Researcher: The target is the cyclic di-GMP phosphodiesterase response regulator RpfG: MKNDTPIALIITEDFSTKLFLRKHLDQKFHLIEKKTSDDAITIAETTNLDLVILDDRIKDAIDLCFNLKKRKRLFTTPIILITKSLKKSFKQKALKSGIFDFLYLPLKEDHLLSLLKKCEENKKSIKKVSSISFKLKNNPNK

The starting antibody Fv, numbered sequentially along each of its heavy (HC) and light (LC) chains, is: VH: QVQLVQSGAEVKKPGASVKVSCKAFGYNINAGIVHWVRQAPGQGLEWVGYIFPFLDQTNYAQKFQGRVTMTRDTSISTAYMELSRLRSDDTAVYYCARADLEEGAFDIWGQGTMVTVSS VL: DIQMTQSPSSVSASVGDRVTIACRASESILKDLNWYQQRPGKAPQLLIYAASTLFSGVPSRFSGSGSGTDFTLTINSLQPEDFATYYCQQDTIIPYTFGGGTKLEIK

Here is the predicted structure of the unmutated complex.
């Protein structure tokens, strides 16, 4: 088994956001940076992504989230939405699209690190449920 | 030992609704994704949608969007599919099936529920 | 949506024969291809997942191969219980889609 560096896809056109995310994630993740929905979808089709960080300022960000979550490859991959909106109707719509959680502008390191920890705990919780399912589906040593 | 058991056959008139249940025995319904697949008489298989009970997360095929609702009650290990505004071409056997989180293959199937829509 | 095309739509064969069923996807689905067997009046049953992995309890006379867009199911010595309809299904992206089926009949 190879110990691969986890991969994060960052989708934003905002330069200061890119610099912030590079600064705080570059040591933990292999970063793939894209500016558009179409480019993000192309990457998602062939790459096992461990994290997606999506800026709500890109065109059709919520529709992109729906599209990404249609793919088996990303079914359990957390998508974090960068936003300044505190509206409950927006948050409900975003959560229905499959957003895991929000990273509110202005960006702060403490909040990013807290969200990364939440992502890891959620992955552990899903893996526990999946390991019960694994016993029903297959013998792992074949 | 492990099985999905569905509610019985239904006969409905056009415009009505139907709610089919799917109860998991021998495993926790949260331990996978529940898909719904239908088969019209003499026809092939058609995916309707899924629910992931652990997160209460649903996705539906576009042709059913707005007419189908998938729900669950984890306390009784049961998933549900409700289809509204029924029409004659909704006549089919409706199956529930389980997939694990990493593979989309359906490794456990319910026995099917015949829904007949006739005027 | 990804269209799945199965061929042939039916095949007539004898016990002991070797049968091959083809499935083509309208775009690449990598190895995200599953095969099901459906006997008359019964729910489908999983045979093969991930293109070539035999599901638990399935006889070794069944095998699958392929990747990308072209896949095959092979039955290497038909038994009486194998006369059924076979479906392929992609699970790379929802809506999950099935082939039209291949009915295997006794000759």

Modeller: Every structure and outcome here comes from prediction, with nothing measured.

Researcher: What does LC I93E, in CDR-L3, do?

Modeller: Computed binding stays about level. Ile93 lies against target Lys70 and Arg71, and glutamate keeps that packing while forming salt bridges to both. Elsewhere, LC Asp32 gains a bridge to target Arg73, but HC Arg98 loses its hydrogen bond to target Ser133. The starting design remains the template.

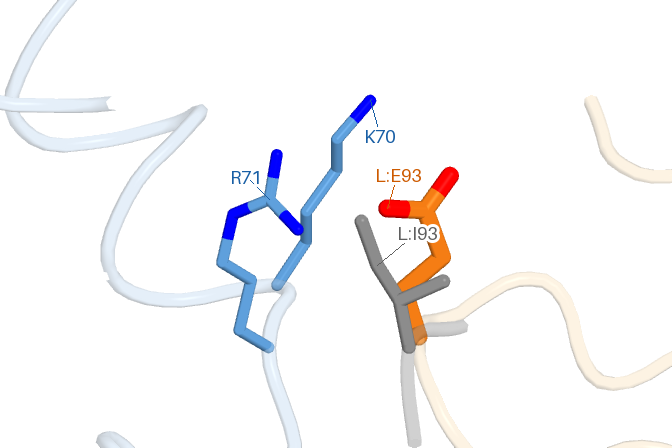
LC I93E, with the old side chain gray, the new one orange, and target Lys70 and Arg71 blue. Each close-up shows one of several predicted models, with close polar atoms joined by dashes; the discussion ignores those that don't recur across predictions.

Researcher: How about HC D107Y + LC T92K, in CDR-H3 and CDR-L3?

Modeller: The pair outperforms in silico and becomes the template. Tyr107 packs against target Lys137, which aspartate only grazed. Lys92 keeps the backbone hydrogen bond to target Lys72 and adds a salt bridge to target Glu45. The larger packing surface or the new charge pair could help, but this round cannot separate them.

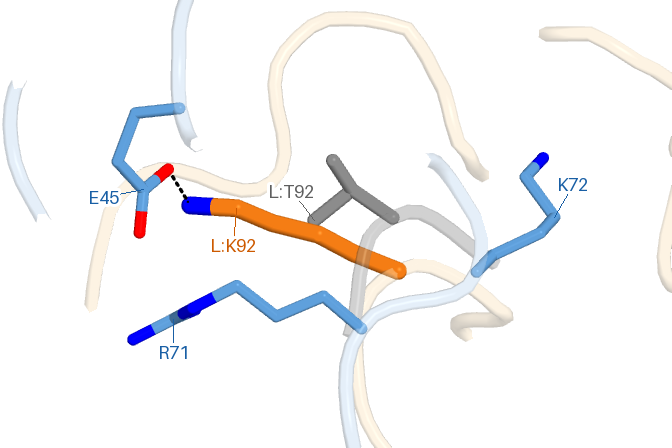
LC T92K with target Glu45, Arg71 and Lys72.

Researcher: And HC L55F, in CDR-H2?

Modeller: It is comparable by the score, so Leu55 stays. Leucine hardly reaches target Asn122, whereas the larger ring rests on both Asn122 and Ile126. That extra contact brings no evident benefit.

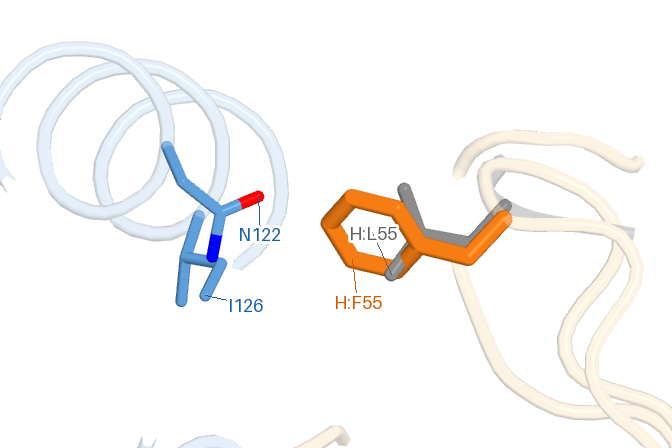
HC L55F beside target Asn122 and Ile126.

Researcher: What happens with HC G104L, in CDR-H3?

Modeller: Computed binding goes down, and the template keeps Gly104. Leucine packs on target Lys72, which glycine only brushed, and LC Phe55 gains contact with target Pro140. These gains don't explain the decline. The loop may need glycine's small size or backbone freedom.

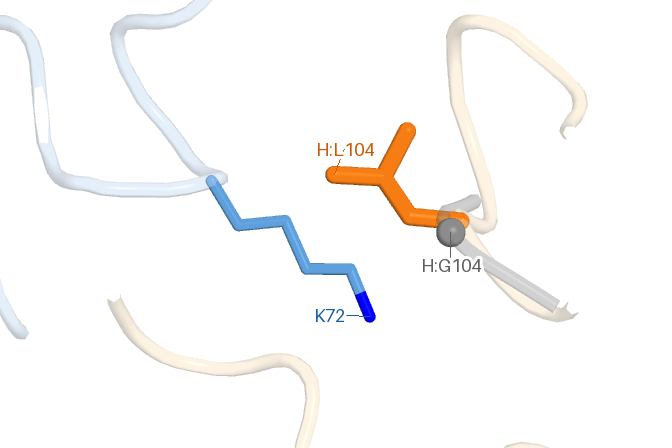
HC G104L beside target Lys72.

Researcher: How does HC Y107N compare?

Modeller: It roughly ties with the template, which is unchanged. Asparagine gives up the ring's packing on target Lys137, and HC Asp100 loses its salt bridge to that lysine. Meanwhile HC Phe54 meets target Ile126, and HC Gln57 hydrogen-bonds to the backbone of target Phe75. The tyrosine looks dispensable.

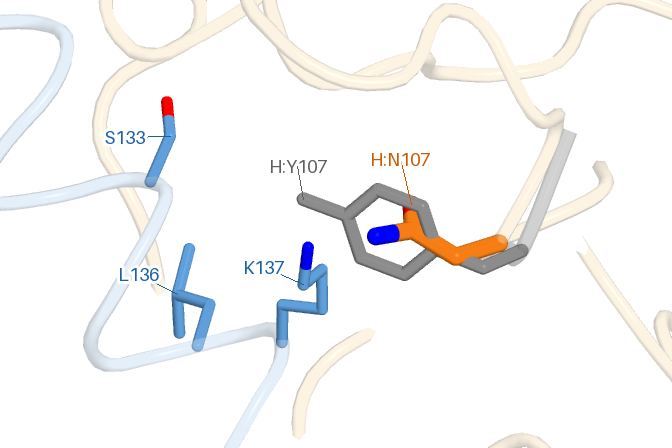
HC Y107N with target Ser133, Leu136 and Lys137.

Researcher: What about the charge reversal HC E103R, in CDR-H3?

Modeller: The score hardly moves, and Glu103 stays. Its salt bridge to target Lys72 gives way to a glancing contact, and the pose shifts. HC Tyr107 gains target Phe134, while HC Tyr27 loses target Leu136 and HC Asp100 loses target Ser133 and Lys137. Why these losses are tolerated is unclear.

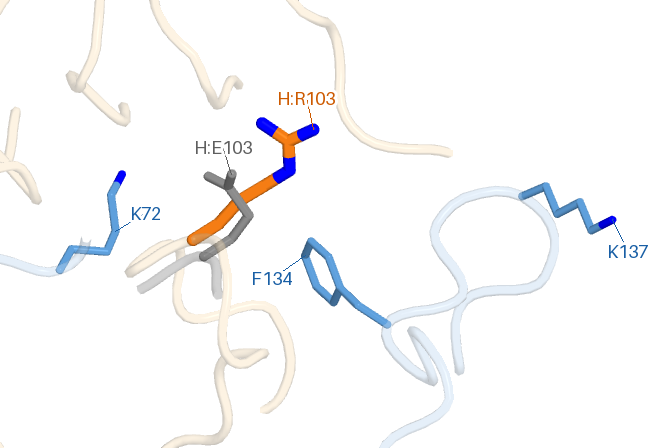
HC E103R with target Lys72, Phe134 and Lys137.

Researcher: What comes of HC I33L, in CDR-H1?

Modeller: This mutation is superior by the score and joins the template. Both side chains sit against target Phe75. HC Phe54 picks up target Ile126, while HC Asp100 loses its bridge to target Lys137. Leucine's different branching may fit the aromatic ring better, though the contacts alone don't show that.

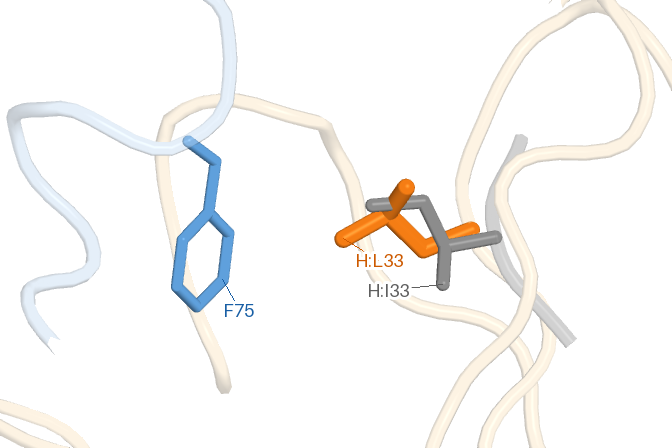
HC I33L beside target Phe75.

Researcher: And HC F52P + LC I93D, in CDR-H2 and CDR-L3?

Modeller: Computed binding drops sharply, so neither is kept. Phe52 packed on target Ile126, but proline has no lasting target contact, although HC Leu101 now reaches that isoleucine. Asp93 still lies against target Lys70 and Arg71, without salt bridges, and LC Lys92 comes near the like-charged Arg71. Since glutamate was tolerated at LC 93, proline is the likelier cause, but neither mutation is isolated.

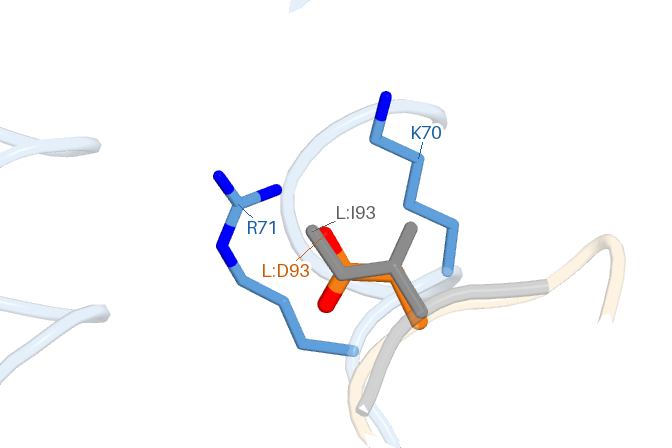
LC I93D with target Lys70 and Arg71.

Researcher: How does HC G104D + LC S56T, in CDR-H3 and CDR-L2, fare?

Modeller: It underperforms heavily in silico, and the template stands. Asp104 only skims target Lys72, as glycine did, and also Phe75. Thr56 trades serine's packing and hydrogen bond at target Asn138 for packing on Pro140, and HC Phe52 loses target Ile126. A need for glycine at HC 104 would fit both this and the leucine round, though threonine may share the blame.

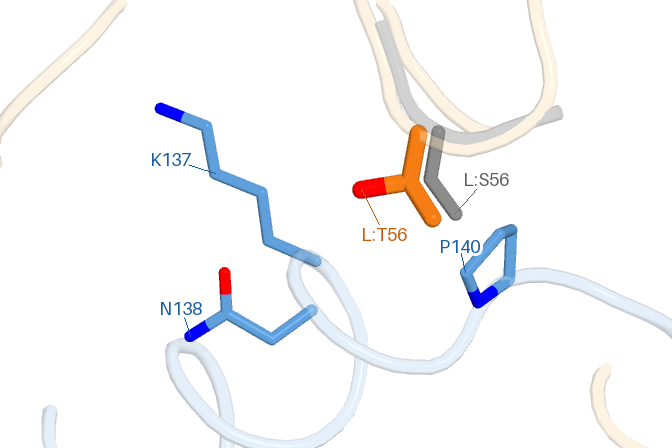
LC S56T with target Lys137, Asn138 and Pro140.

Researcher: What does HC Y107E give?

Modeller: Computed binding is essentially unchanged, and Tyr107 stays. The ring covered target Leu136 and Lys137, while glutamate scarcely meets Leu136. HC Val2 also loses target Pro140, and HC Tyr27 loses target Leu136. This tolerance hints that LC T92K supplied the earlier paired gain, without proving it.

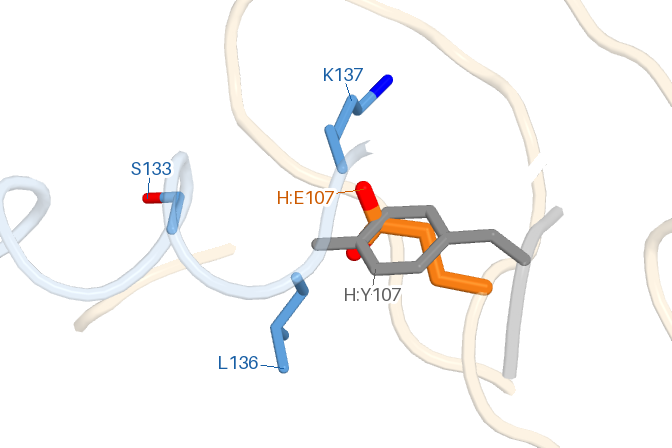
HC Y107E with target Ser133, Leu136 and Lys137.

Researcher: What about HC F52L + LC D91W, in CDR-H2 and CDR-L3?

Modeller: The pair is far inferior by the score and is dropped. In the template, Phe52 packs on target Ile126 and Asp91 forms a salt bridge with target Lys72. The variant cannot be placed reliably on the target, so its contacts are unknown, and either mutation could be responsible.

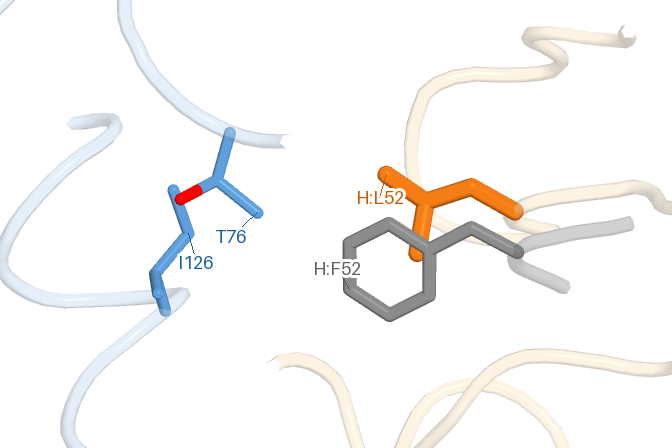
HC F52L with target Thr76 and Ile126.

Researcher: And HC A31S, in CDR-H1?

Modeller: Computed binding goes up, making this the template. Serine keeps the backbone hydrogen bond to target Ser133 but loses alanine's packing on target Ile132, and LC Lys92 draws near target Arg71, another positive charge. These contacts don't account for the gain.

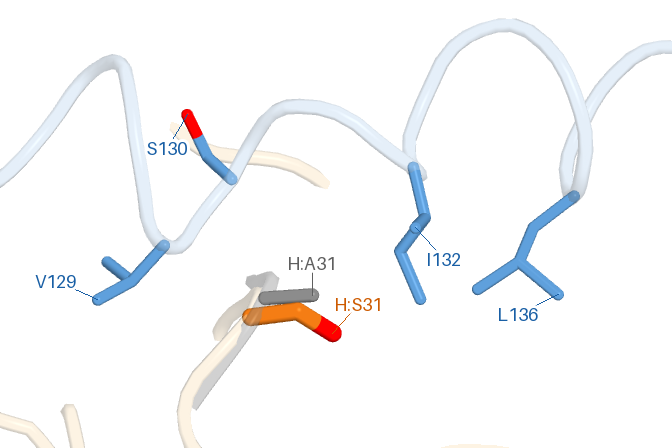
HC A31S with target Val129, Ser130, Ile132 and Leu136.

Researcher: How does LC D91Y do?

Modeller: It underperforms by a wide margin in silico, so Asp91 stays. Tyrosine still packs on target Lys72 but cannot form the salt bridge. HC Glu102 also loses packing on target Thr76, while HC Asp100 gains a hydrogen bond to target Ser133. Packing apparently cannot replace the negative charge here.

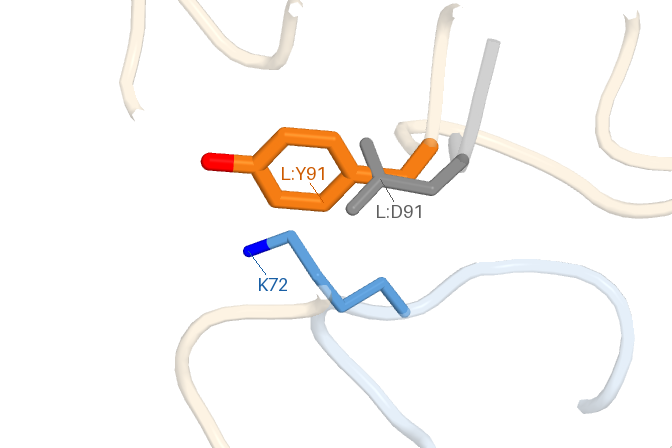
LC D91Y beside target Lys72.

Researcher: And LC D32A, in CDR-L1?

Modeller: That is inferior by the score and is not kept. Aspartate packed on target Lys72 and paired with its charge, whereas alanine barely reaches it. HC Phe52, Gln57 and Leu101 also lose their packing on target Phe75, despite some new contacts elsewhere. The lysine seems to favor having both LC aspartates around it.

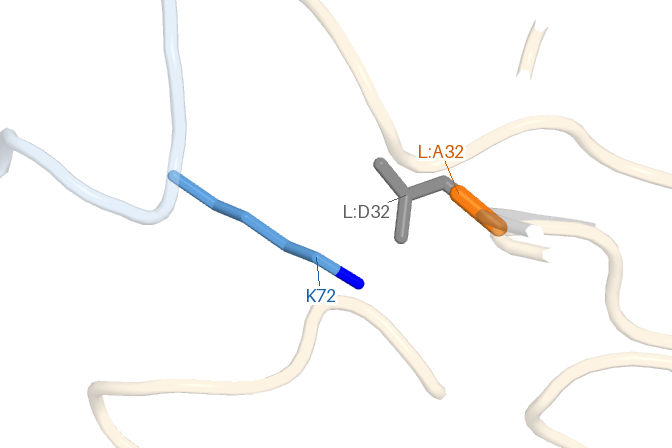
LC D32A beside target Lys72.

Researcher: Which design is best overall?

Modeller: The template carrying HC A31S + HC I33L + HC D107Y + LC T92K is far superior to the start by the score, with a confidently predicted interface: VH: QVQLVQSGAEVKKPGASVKVSCKAFGYNINSGLVHWVRQAPGQGLEWVGYIFPFLDQTNYAQKFQGRVTMTRDTSISTAYMELSRLRSDDTAVYYCARADLEEGAFYIWGQGTMVTVSS VL: DIQMTQSPSSVSASVGDRVTIACRASESILKDLNWYQQRPGKAPQLLIYAASTLFSGVPSRFSGSGSGTDFTLTINSLQPEDFATYYCQQDKIIPYTFGGGTKLEIK

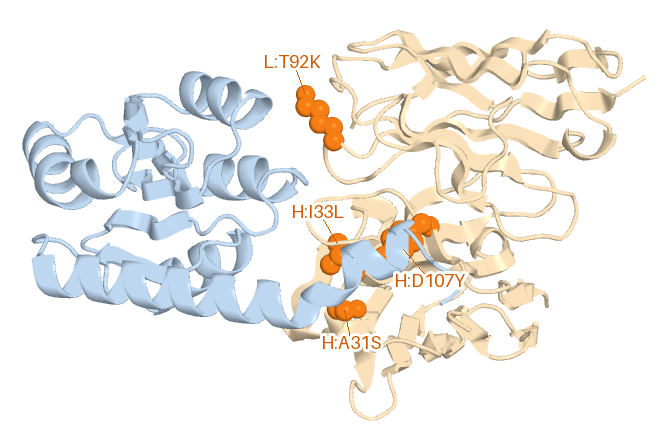
The whole final complex, with the target pale blue, the binder pale orange and side chains that differ from the start as orange spheres.

Researcher: What does this target want from a binder?

Modeller: The predictions most clearly favor acidic side chains at LC 32 and 91, around target Lys72. Nearby, the backbones of LC 92 and 94 hydrogen-bond to target Lys72 and Lys70, and lysine at LC 92 probably helps by reaching target Glu45.

They also favor hydrophobic cover for target Phe75 and the helical surface around Ile126, with leucine preferred to isoleucine at HC 33 and aromatic rings at HC 50, 52 and 54 in the best model. Serine is preferred to alanine at HC 31, for unclear reasons.

HC 55, 103 and 107 tolerate the replacements tried, and LC 93 accepts glutamate, so added packing or salt bridges need not raise predicted affinity. The predictions argue against removing either aspartate at target Lys72 or enlarging HC Gly104. Replacing HC Phe52 or LC Ser56 also looks risky, though that evidence comes only from paired mutations.